# An antibody Fv against a PAS domain-containing protein

An arginine projects from a helix in the middle of this site, with a pair of antibody loops gathered around it. It belongs to a PAS domain-containing protein from Alphaproteobacteria, the target of an antibody Fv made of a heavy chain (HC) and a light chain (LC). Every structure and every effect on binding described here comes from computation, and none from experiment.

Target sequence: MDELQENDIQDPRLRRFYSYWRSQHVDQRPPSRSDLDPLDFSYVIGFVTLIDVEPNPLRFRFRLVASTVTEHLGYELTGKYLDEVPEPGLRTYLDDAYRRLVRDRRPLYEGGDRTLDLRIWRHESVLLPCTDADGVVSMILSARVTQMPRRVASSG

Starting Fv: VH: QVHLQQSGAELMKPGASVKISCKATGYNFKYDVMEWVKQRPGHGLEWLGEIWPYYEYAHYNEKFKGKATFTTDTSSNTAYMQLSSLTSEDSAVYYCSRTDYEIGMSYWGQGTSVTVSS VL: DIVMTQATPSIPVTPGESVSISCRSNKSLLYFNGENLLYWFLQRPGQSPRLLIFRASNRVSGVPDRFSGSGSGTAFTLRISRVEAADVGIYFCLQDYNLLLTFGAGTKLELK

Folding the sequences together gives this model.
């Protein structure tokens, strides 16, 4: 099946956050923004970005940007729209992912390893839809973590 | 029961415009994406673009931008496609298709034949 | 600019045979979430297209299990075991990788 499973997520904080989002479903519908309590995911709050999905016209607005994302980018996106992101590659990547999530109404997950200085760095991110009572995606939850690096085995 | 009923065949003169309808029943029209597809003999299937009724957002294949225009009337659960400045290259069968959020383009209208002749 | 190629325009078959239909992409269709965004359709004579396989290998409900999809990245295959008369028609692949949908030219399955 194509459905994202909890065990596909390796970081325990991100897995717990995904499980929380799953637990908040009502009649198989993703939770609304008001169904979520930030105190229930305080363990990841610094890694979470909230994106409003606005209609008429369709636009994506960063309601809250994870502090780790702001540090990585070197500039603040909170309060700005996706079309104001200066890097064309990042803008296109996020626009594609957000539109696909809104159309498909299901999670998107990315995990990858990168080797640097004989250490394995793993990053993981998940995009989760939030819907209103009509089942329309009105907000996207984005969480991204980078795990502490592990040593690469020195034998071939 | 999802059903997409398209308007009937059109015989048109070059330079005219035509508007094709696609009436949807059996699902929540306002909240699902509607695709438009063109089929000419010898050219296969071509995606024209899509419309997202709730968001009032249309996304066009660049090749057909300016040729095709998508609109909806959510009160009648009907999607429309207008083709402008018709030429013989616009002679084709045009389909509407509903994108199911989990599966894809799973429901198709019966097609509308447009013939452009002098 | 994603181009879908179905190199074989027509395949003649005898009922009961198995057949494979190929579809290739000039760019990988493997999305960052691990899904291959490739779809298979059948258009029977005089009918609208019908979706058979979504995301490379998932059979749509109601499609017989003798239809199966496989492949990843740039090369994909639709396999039909024990071909029947009802399987006659044109098979198209479609990509949805960049939200700019493109179809292959189609492969016609004909009974001998």
């Amino acid at each position: 099946m194509d459905e994202l499973q909890e065990n596909d997520i390796q970081d325990p904080r991100l897995r717990r956050f995904y499980s929380y989002w799953r637990s908040q479903h009502v009649d198989q519908r993703p939770p609304s923004r008001s169904d979520l309590d930030p105190l229930d995911f305080s363990y990841v709050i610094g890694f979470v970005t909230l994106i409003d999905v606005e209609p008429n016209p369709l636009r994506f607005r960063f309601r809250l940007v994870a502090s780790t994302v702001t540090e990585h980018l070197g500039y603040e996106l909170t309060g700005k729209y996706l079309d104001e992101v200066p890097e064309p590659g990042l803008r296109t990547y996020l626009d594609d992912a957000y539109r696909r999530l809104v159309r498909d109404r299901r999670p998107l997950y990315e995990g990858g390893d990168r080797t640097l200085d004989l250490r394995i760095w793993r990053h993981e991110s998940v995009l989760l839809p939030c819907t209103d009572a009509d089942g329309v995606v009105s907000m996207i939850l984005s969480a991204r973590v980078t795990q502490m690096p592990r040593r690469v085995a020195s034998s071939g | 029961q999802v059903h997409l009923q398209q308007s009937g065949a059109e015989l048109m003169k070059p330079g005219a415009s035509v508007k094709i309808s696609c009436k949807a029943t059996g699902y929540n029209f306002k909240y699902d994406v509607m695709e438009w597809v063109k089929q000419r003999p010898g050219h296969g299937l071509e995606w024209l673009g899509e419309i997202w009724p709730y968001y009032e957002y249309a996304h066009y294949n660049e090749k057909f931008k300016g040729k095709a225009t998508f609109t909806t009337d959510t009160s009648s659960n009907t999607a429309y496609m207008q083709l402008s400045s018709l030429t013989s290259e616009d002679s084709a069968v045009y389909y509407c298709s509903r994108t199911d959020y989990e599966i894809g383009m799973s429901y198709w209208g019966q097609g509308t034949s447009v013939t452009v002749s002098s | 600019d994603i181009v879908m190629t179905q190199a074989t325009p027509s395949i003649p078959v005898t009922p009961g045979e198995s057949v494979s239909i190929s579809c290739r992409s000039n760019k990988s269709l493997l999305y960052f979430n691990g899904e291959n965004l490739l779809y298979w359709f059948l258009q029977r004579p005089g009918q609208s297209p019908r979706l058979l396989i979504f995301r490379a290998s998932n059979r749509v409900s109601g499609v017989p299990d003798r239809f199966s999809g496989s492949g990843s990245g740039t090369a994909f295959t639709l396999r039909i075991s024990r071909v029947e008369a009802a399987d006659v028609g044109i098979y198209f692949c479609l990509q949805d990788y960049n939200l700019l949908l493109t179809f292959g030219a189609g492969t016609k399955l004909e009974l001998k």

Numbering runs sequentially along each chain and follows no antibody scheme. Antibody residues carry an HC or LC label, and all others belong to the target.

The target's helix presents Arg100, the arginine in question, alongside Asp96, Arg99, Val102 and Arg103. CDR-L1 and CDR-L3 surround Arg100, while CDR-H2 covers a neighboring nonpolar patch that includes Val53, Pro55, Leu58 and Val136. Each variant is compared with the parent sequence, meaning the best design up to that point.

## HC E102D/LC E35H/LC L37Y

HC Glu102 in CDR-H3 has no steady contact with the target. In CDR-L1, LC Glu35 forms a salt bridge with Arg106 but lies near the like-charged Asp2, and LC Leu37 only grazes Arg100. If these substitutions are engineered into the Fv, the target is predicted to find it a tighter partner, and the variant becomes the parent sequence.

HC Asp102 now packs against Arg106 and pairs with its charge, although it sits close to Asp104. LC His35 rests on Asp2 and hydrogen-bonds to its backbone. LC Tyr37 packs on Arg100, which loses its salt bridge to LC Asp96. Relief of the repulsion at Asp2 and an aromatic ring beside an arginine could both help, but no single substitution can be credited.

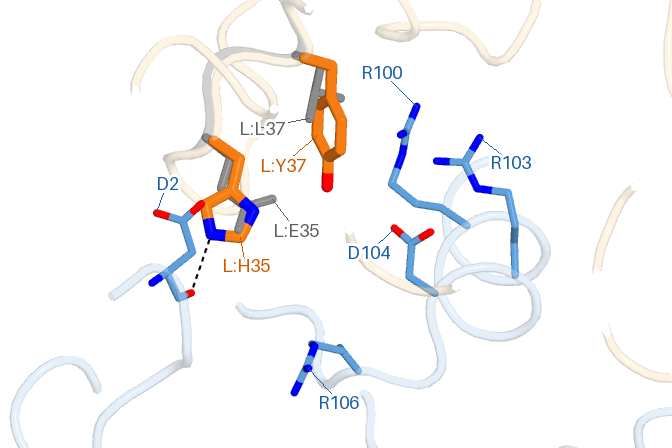
LC E35H/L37Y near target Asp2, Arg100, Arg103, Asp104 and Arg106, with old side chains in gray, new ones in orange and target residues in blue. The close-ups each come from a single predicted structure, whose polar contacts are dashed; the text follows the consensus of the predictions, so the two can differ.

## LC Y97L

LC Tyr97 in CDR-L3 hydrogen-bonds to Arg100 through its backbone. Following Y97L, the modelled complex is far less stable, and the parent is kept. No reliable binding pose emerges. Leucine offers the same backbone groups, so the contact alone does not explain the loss; the ring may help hold the loop in shape.

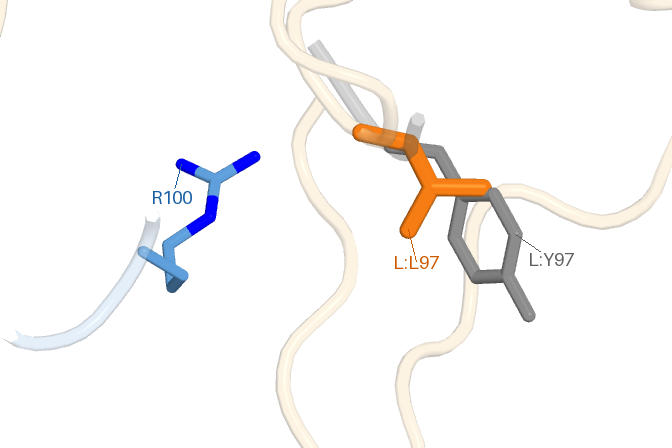
LC Y97L beside target Arg100.

## HC G104N

HC Gly104 in CDR-H3 makes no lasting target contact. Against the parent sequence, G104N roughly ties on predicted affinity and is not adopted. The asparagine just brushes Arg103. Elsewhere, HC Glu35 and HC Glu50 gain salt bridges to Arg103 and HC Asp102 packs on Asp104, while HC Tyr57 stops packing on Arg99. These shifts may offset one another.

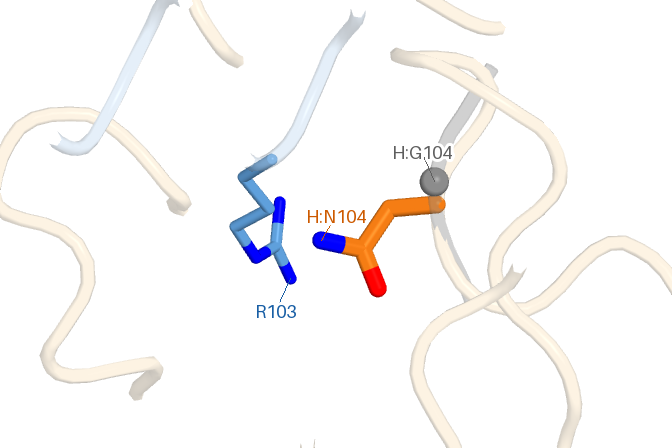
HC G104N beside target Arg103.

## HC W52Y/HC Y55M/LC N33V

In CDR-H2, HC Trp52 lies against Leu58, Arg99, Val102 and Arg103. HC Tyr55 packs on Val53, Pro55, Leu58, Val102 and Val136, and hydrogen-bonds to the backbone of Val137 and, through its own backbone, to that of Asn56. LC Asn33 in CDR-L1 touches Leu108.

Owing to these substitutions, the predicted complex weakens sharply, and the variant is discarded. It has no dependable pose. A smaller ring at HC 52 and a flexible, hydroxyl-free chain at HC 55 may leave the nonpolar patch poorly filled, though the individual effects cannot be separated.

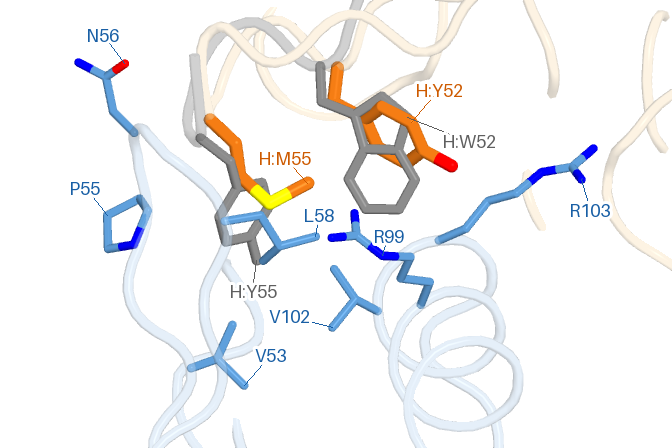
HC W52Y/Y55M among target Val53, Pro55, Asn56, Leu58, Arg99, Val102 and Arg103.

## HC Y54K

HC Tyr54 in CDR-H2 rests on Pro55 and Val136. The Y54K variant is expected to bind much less strongly, so the parent stands. Its placement on the target is uncertain. Although Asp132 and Asp134 are nearby, a charged, flexible lysine is probably a poor replacement for a flat ring against proline and valine.

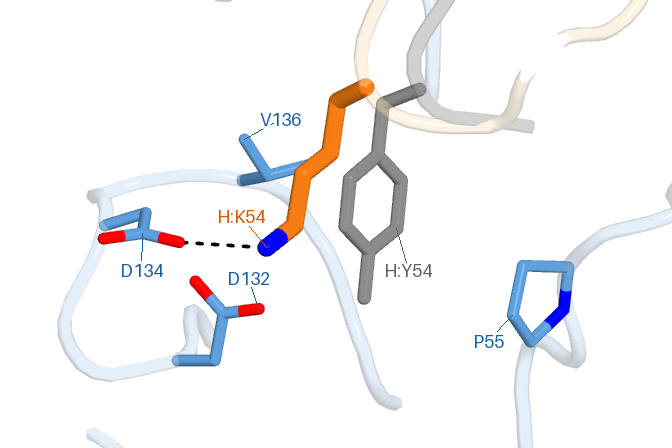
HC Y54K with target Pro55, Asp132, Asp134 and Val136.

## HC Y55V

Here HC Tyr55, with its nonpolar packing and its hydrogen bonds to Asn56 and Val137, is replaced on its own. Introducing Y55V greatly lowers the computed affinity, and the substitution is dropped. No convincing pose remains. Hydrophobicity alone appears insufficient: valine is too short to span the patch and has no hydroxyl to offer Val137.

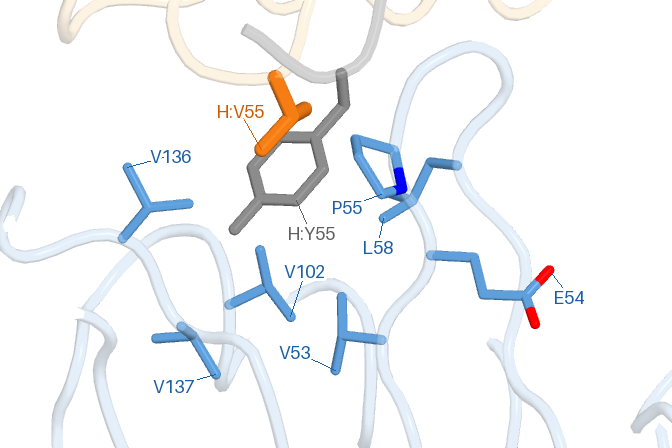
HC Y55V among target Val53, Glu54, Pro55, Leu58, Val102, Val136 and Val137.

## LC Y31H

LC Tyr31 in CDR-L1 hydrogen-bonds to Asp96 and packs on Arg100 and Leu108. With Y31H engineered in, the target is predicted to find the Fv a looser partner, and tyrosine stays. Histidine preserves the Asp96 bond and the Arg100 packing but loses Leu108, and LC Phe32 loses Tyr109. The smaller ring seems to do the polar job while covering less nonpolar surface.

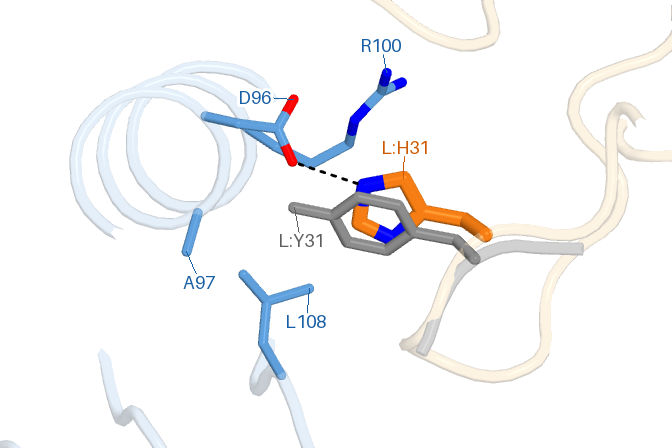
LC Y31H with target Asp96, Ala97, Arg100 and Leu108.

## HC Y57R

HC Tyr57 in CDR-H2 packs on Leu58 and Arg99 and hydrogen-bonds to the latter. Following Y57R, the complex is computed to be much less stable, leaving the parent in place. The variant cannot be positioned with confidence. A likely cause is that it removes a ring from Leu58 while bringing positive charge up to Arg99.

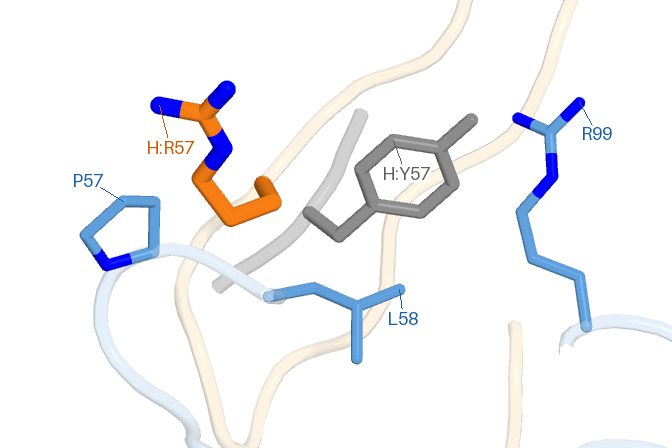
HC Y57R, superimposed on the parent's pose, with target Pro57, Leu58 and Arg99.

## HC W52K/HC Y55V/LC L37 position: Y37W

HC Trp52 and HC Tyr55 cover the patch around Leu58 and Val102, and LC Tyr37 lies against Arg100. Against the parent sequence, HC W52K/HC Y55V/LC Y37W loses heavily on predicted affinity and is set aside, with no credible pose. Y55V causes a large loss by itself, so little can be concluded about the other two, although lysine near Arg99 and Arg103 is plausibly repulsive.

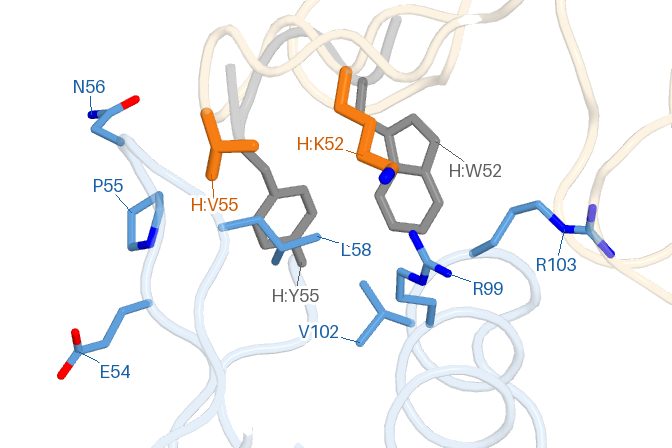
HC W52K/Y55V, superimposed on the parent's pose, with target Glu54, Pro55, Asn56, Leu58, Arg99, Val102 and Arg103.

## HC Y31S/HC Y55R/LC F32Y

HC Tyr31 in CDR-H1 packs on Asp134 and Val136, hydrogen-bonds to Asp134 and makes a backbone hydrogen bond with Arg105. HC Tyr55 fills the nonpolar patch, and LC Phe32 in CDR-L1 contacts Tyr93, Ala97, Leu108, Tyr109 and Glu110.

Owing to this combination, the modelled complex weakens severely, and none of it is retained. No pose is trustworthy. Losing the HC Tyr55 ring could be enough, as with valine, but the other substitutions may contribute.

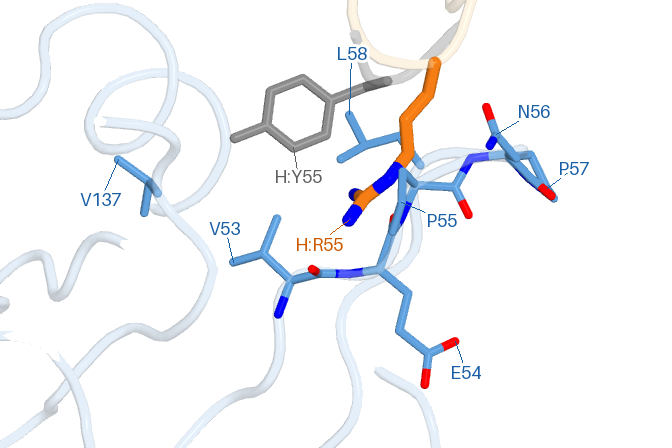
HC Y55R, superimposed on the parent's pose, with target Val53, Glu54, Pro55, Asn56, Pro57, Leu58 and Val137.

## HC Y31N/HC Y54W/LC N58H

HC Tyr31 contacts Arg105, Asp134 and Val136, HC Tyr54 contacts Pro55 and Val136, and LC Asn58 in CDR-L2 hydrogen-bonds to Asp2. This variant probably binds less strongly, by prediction, and is not carried forward.

HC Asn31 and LC His58 only skim Arg105 and Asp2, respectively, and HC Trp54 keeps Val136 but not Pro55. HC Tyr57 also loses its packing on Arg99, and HC Tyr101 on Arg105. The loss may reflect thinner packing at several places.

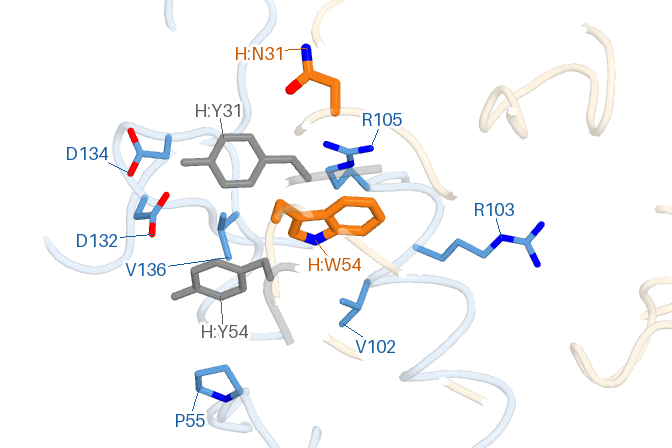
HC Y31N/Y54W with target Pro55, Val102, Arg103, Arg105, Asp132, Asp134 and Val136.

## LC L99V

LC Leu99 in CDR-L3 packs on Arg100. Introducing L99V lowers the predicted affinity steeply, and leucine is kept. The variant finds no well-defined pose. Valine is shorter and branches closer to the backbone, so it may fail to reach the arginine or may distort the loop.

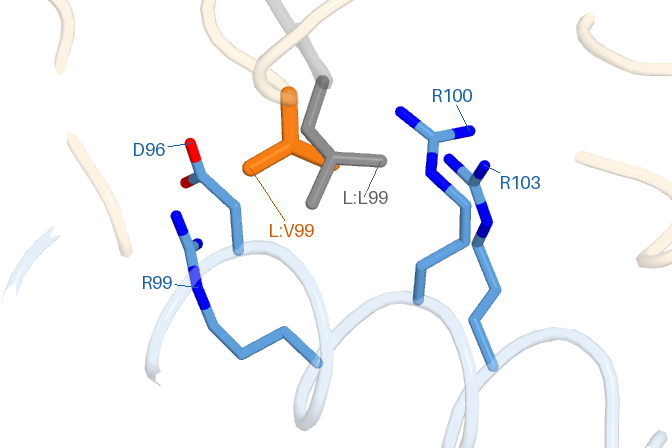
LC L99V with target Asp96, Arg99, Arg100 and Arg103.

## LC N58G

LC Asn58 hydrogen-bonds to Asp2, near the target's N-terminus. If N58G is engineered in, the target is expected to find an essentially unchanged partner, and the parent remains. Glycine makes no steady contact. HC Tyr101 gains packing and a hydrogen bond with Arg106, while HC Asp102 stops packing there. The peripheral bond to Asp2 seems either dispensable or readily compensated.

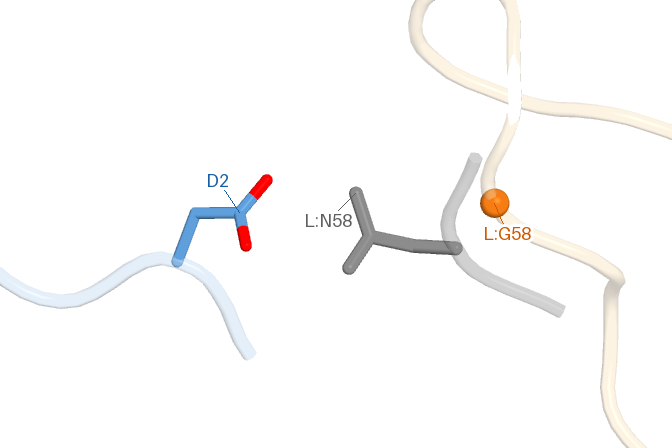
LC N58G beside target Asp2.

## HC D32H

HC Asp32 in CDR-H1 forms a salt bridge with Arg105. Following D32H, the predicted complex is more stable, and this variant becomes the parent sequence. Histidine has no persistent target contact, and the backbone hydrogen bond from HC Tyr31 to Arg105 also disappears, so the contacts do not account for the gain. Possibly the salt bridge never repaid the cost of stripping water from the aspartate.

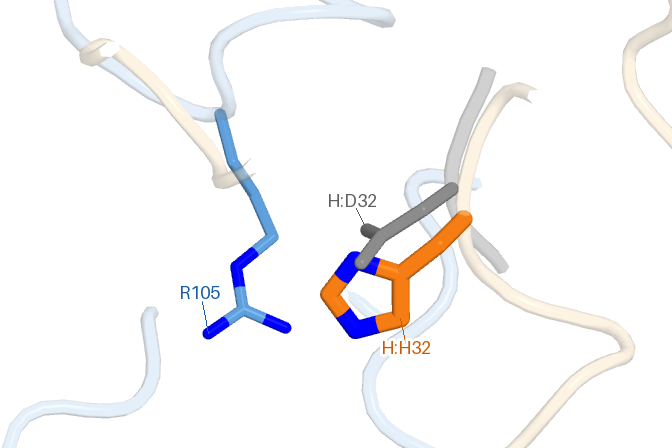
HC D32H beside target Arg105.

## LC Y37D

LC Tyr37 packs on Arg100. Against the parent sequence, Y37D loses by a wide margin on computed affinity and is rejected. No reliable pose is found. Opposite charge does not appear to substitute for bulk here: aspartate offers little packing surface and may be repelled by nearby Asp104.

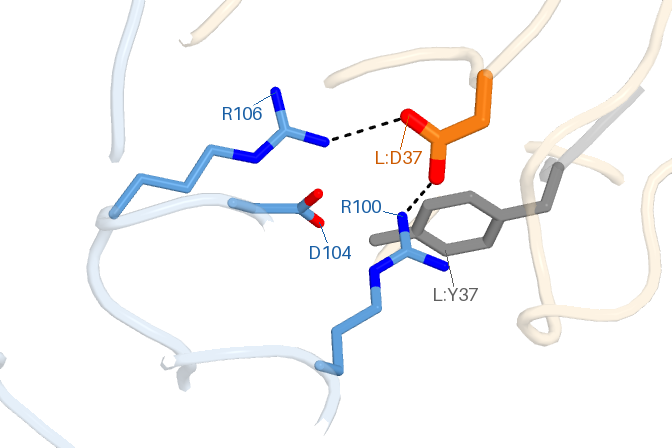
LC Y37D with target Arg100, Asp104 and Arg106.

## HC E56G

HC Glu56 sits between the CDR-H2 tyrosines and packs on Asn56. Owing to E56G, the modelled complex strengthens, and the substitution is kept. Glycine hardly touches Asn56, so no new contact explains the result. Its backbone freedom may help the loop seat the flanking rings, or the glutamate's charge may have been a burden.

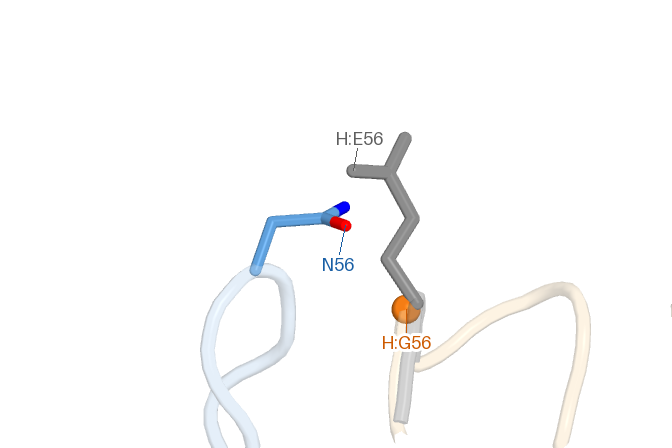
HC E56G beside target Asn56.

## The resulting design

The best design carries HC D32H/E56G/E102D and LC E35H/L37Y. It is predicted to bind far better than the starting Fv, and its interface is modelled with confidence.

Final Fv: VH: QVHLQQSGAELMKPGASVKISCKATGYNFKYHVMEWVKQRPGHGLEWLGEIWPYYGYAHYNEKFKGKATFTTDTSSNTAYMQLSSLTSEDSAVYYCSRTDYDIGMSYWGQGTSVTVSS VL: DIVMTQATPSIPVTPGESVSISCRSNKSLLYFNGHNYLYWFLQRPGQSPRLLIFRASNRVSGVPDRFSGSGSGTAFTLRISRVEAADVGIYFCLQDYNLLLTFGAGTKLELK

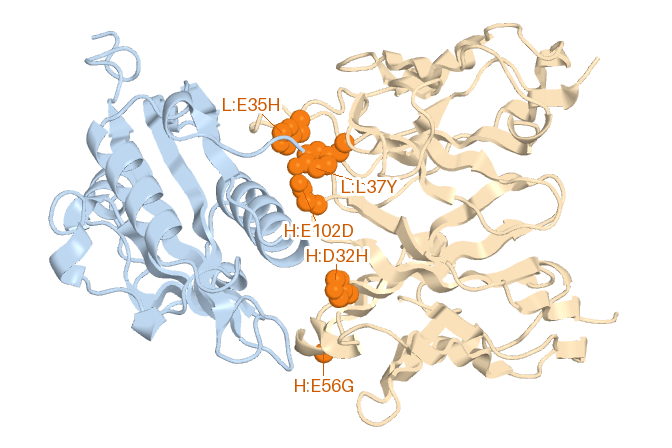
The whole final complex, with the target in pale blue, the Fv in pale orange and side chains that differ from the start as orange spheres.

## What the target wants

The predictions favor aromatic rings in CDR-H2: HC Tyr54 on Pro55 and Val136, HC Tyr55 spanning the nonpolar patch and bonding to Val137, and HC Tyr57 on Leu58 and Arg99. HC Trp52 also packs extensively, though it is never replaced alone. Around Arg100 they favor large, uncharged side chains, namely LC Tyr31, LC Tyr37, LC Tyr97 and LC Leu99. Shortening these side chains or exchanging their rings for charges is best avoided.

The rim appears more forgiving. Histidine at HC 32 and glycine at HC 56 are each preferred to the original acids, and histidine at LC 35 with aspartate at HC 102 belongs to a favorable combination. HC 104 tolerates asparagine and LC 58 tolerates glycine. Despite the site's many arginines, the predictions reward well-fitted packing more consistently than added salt bridges.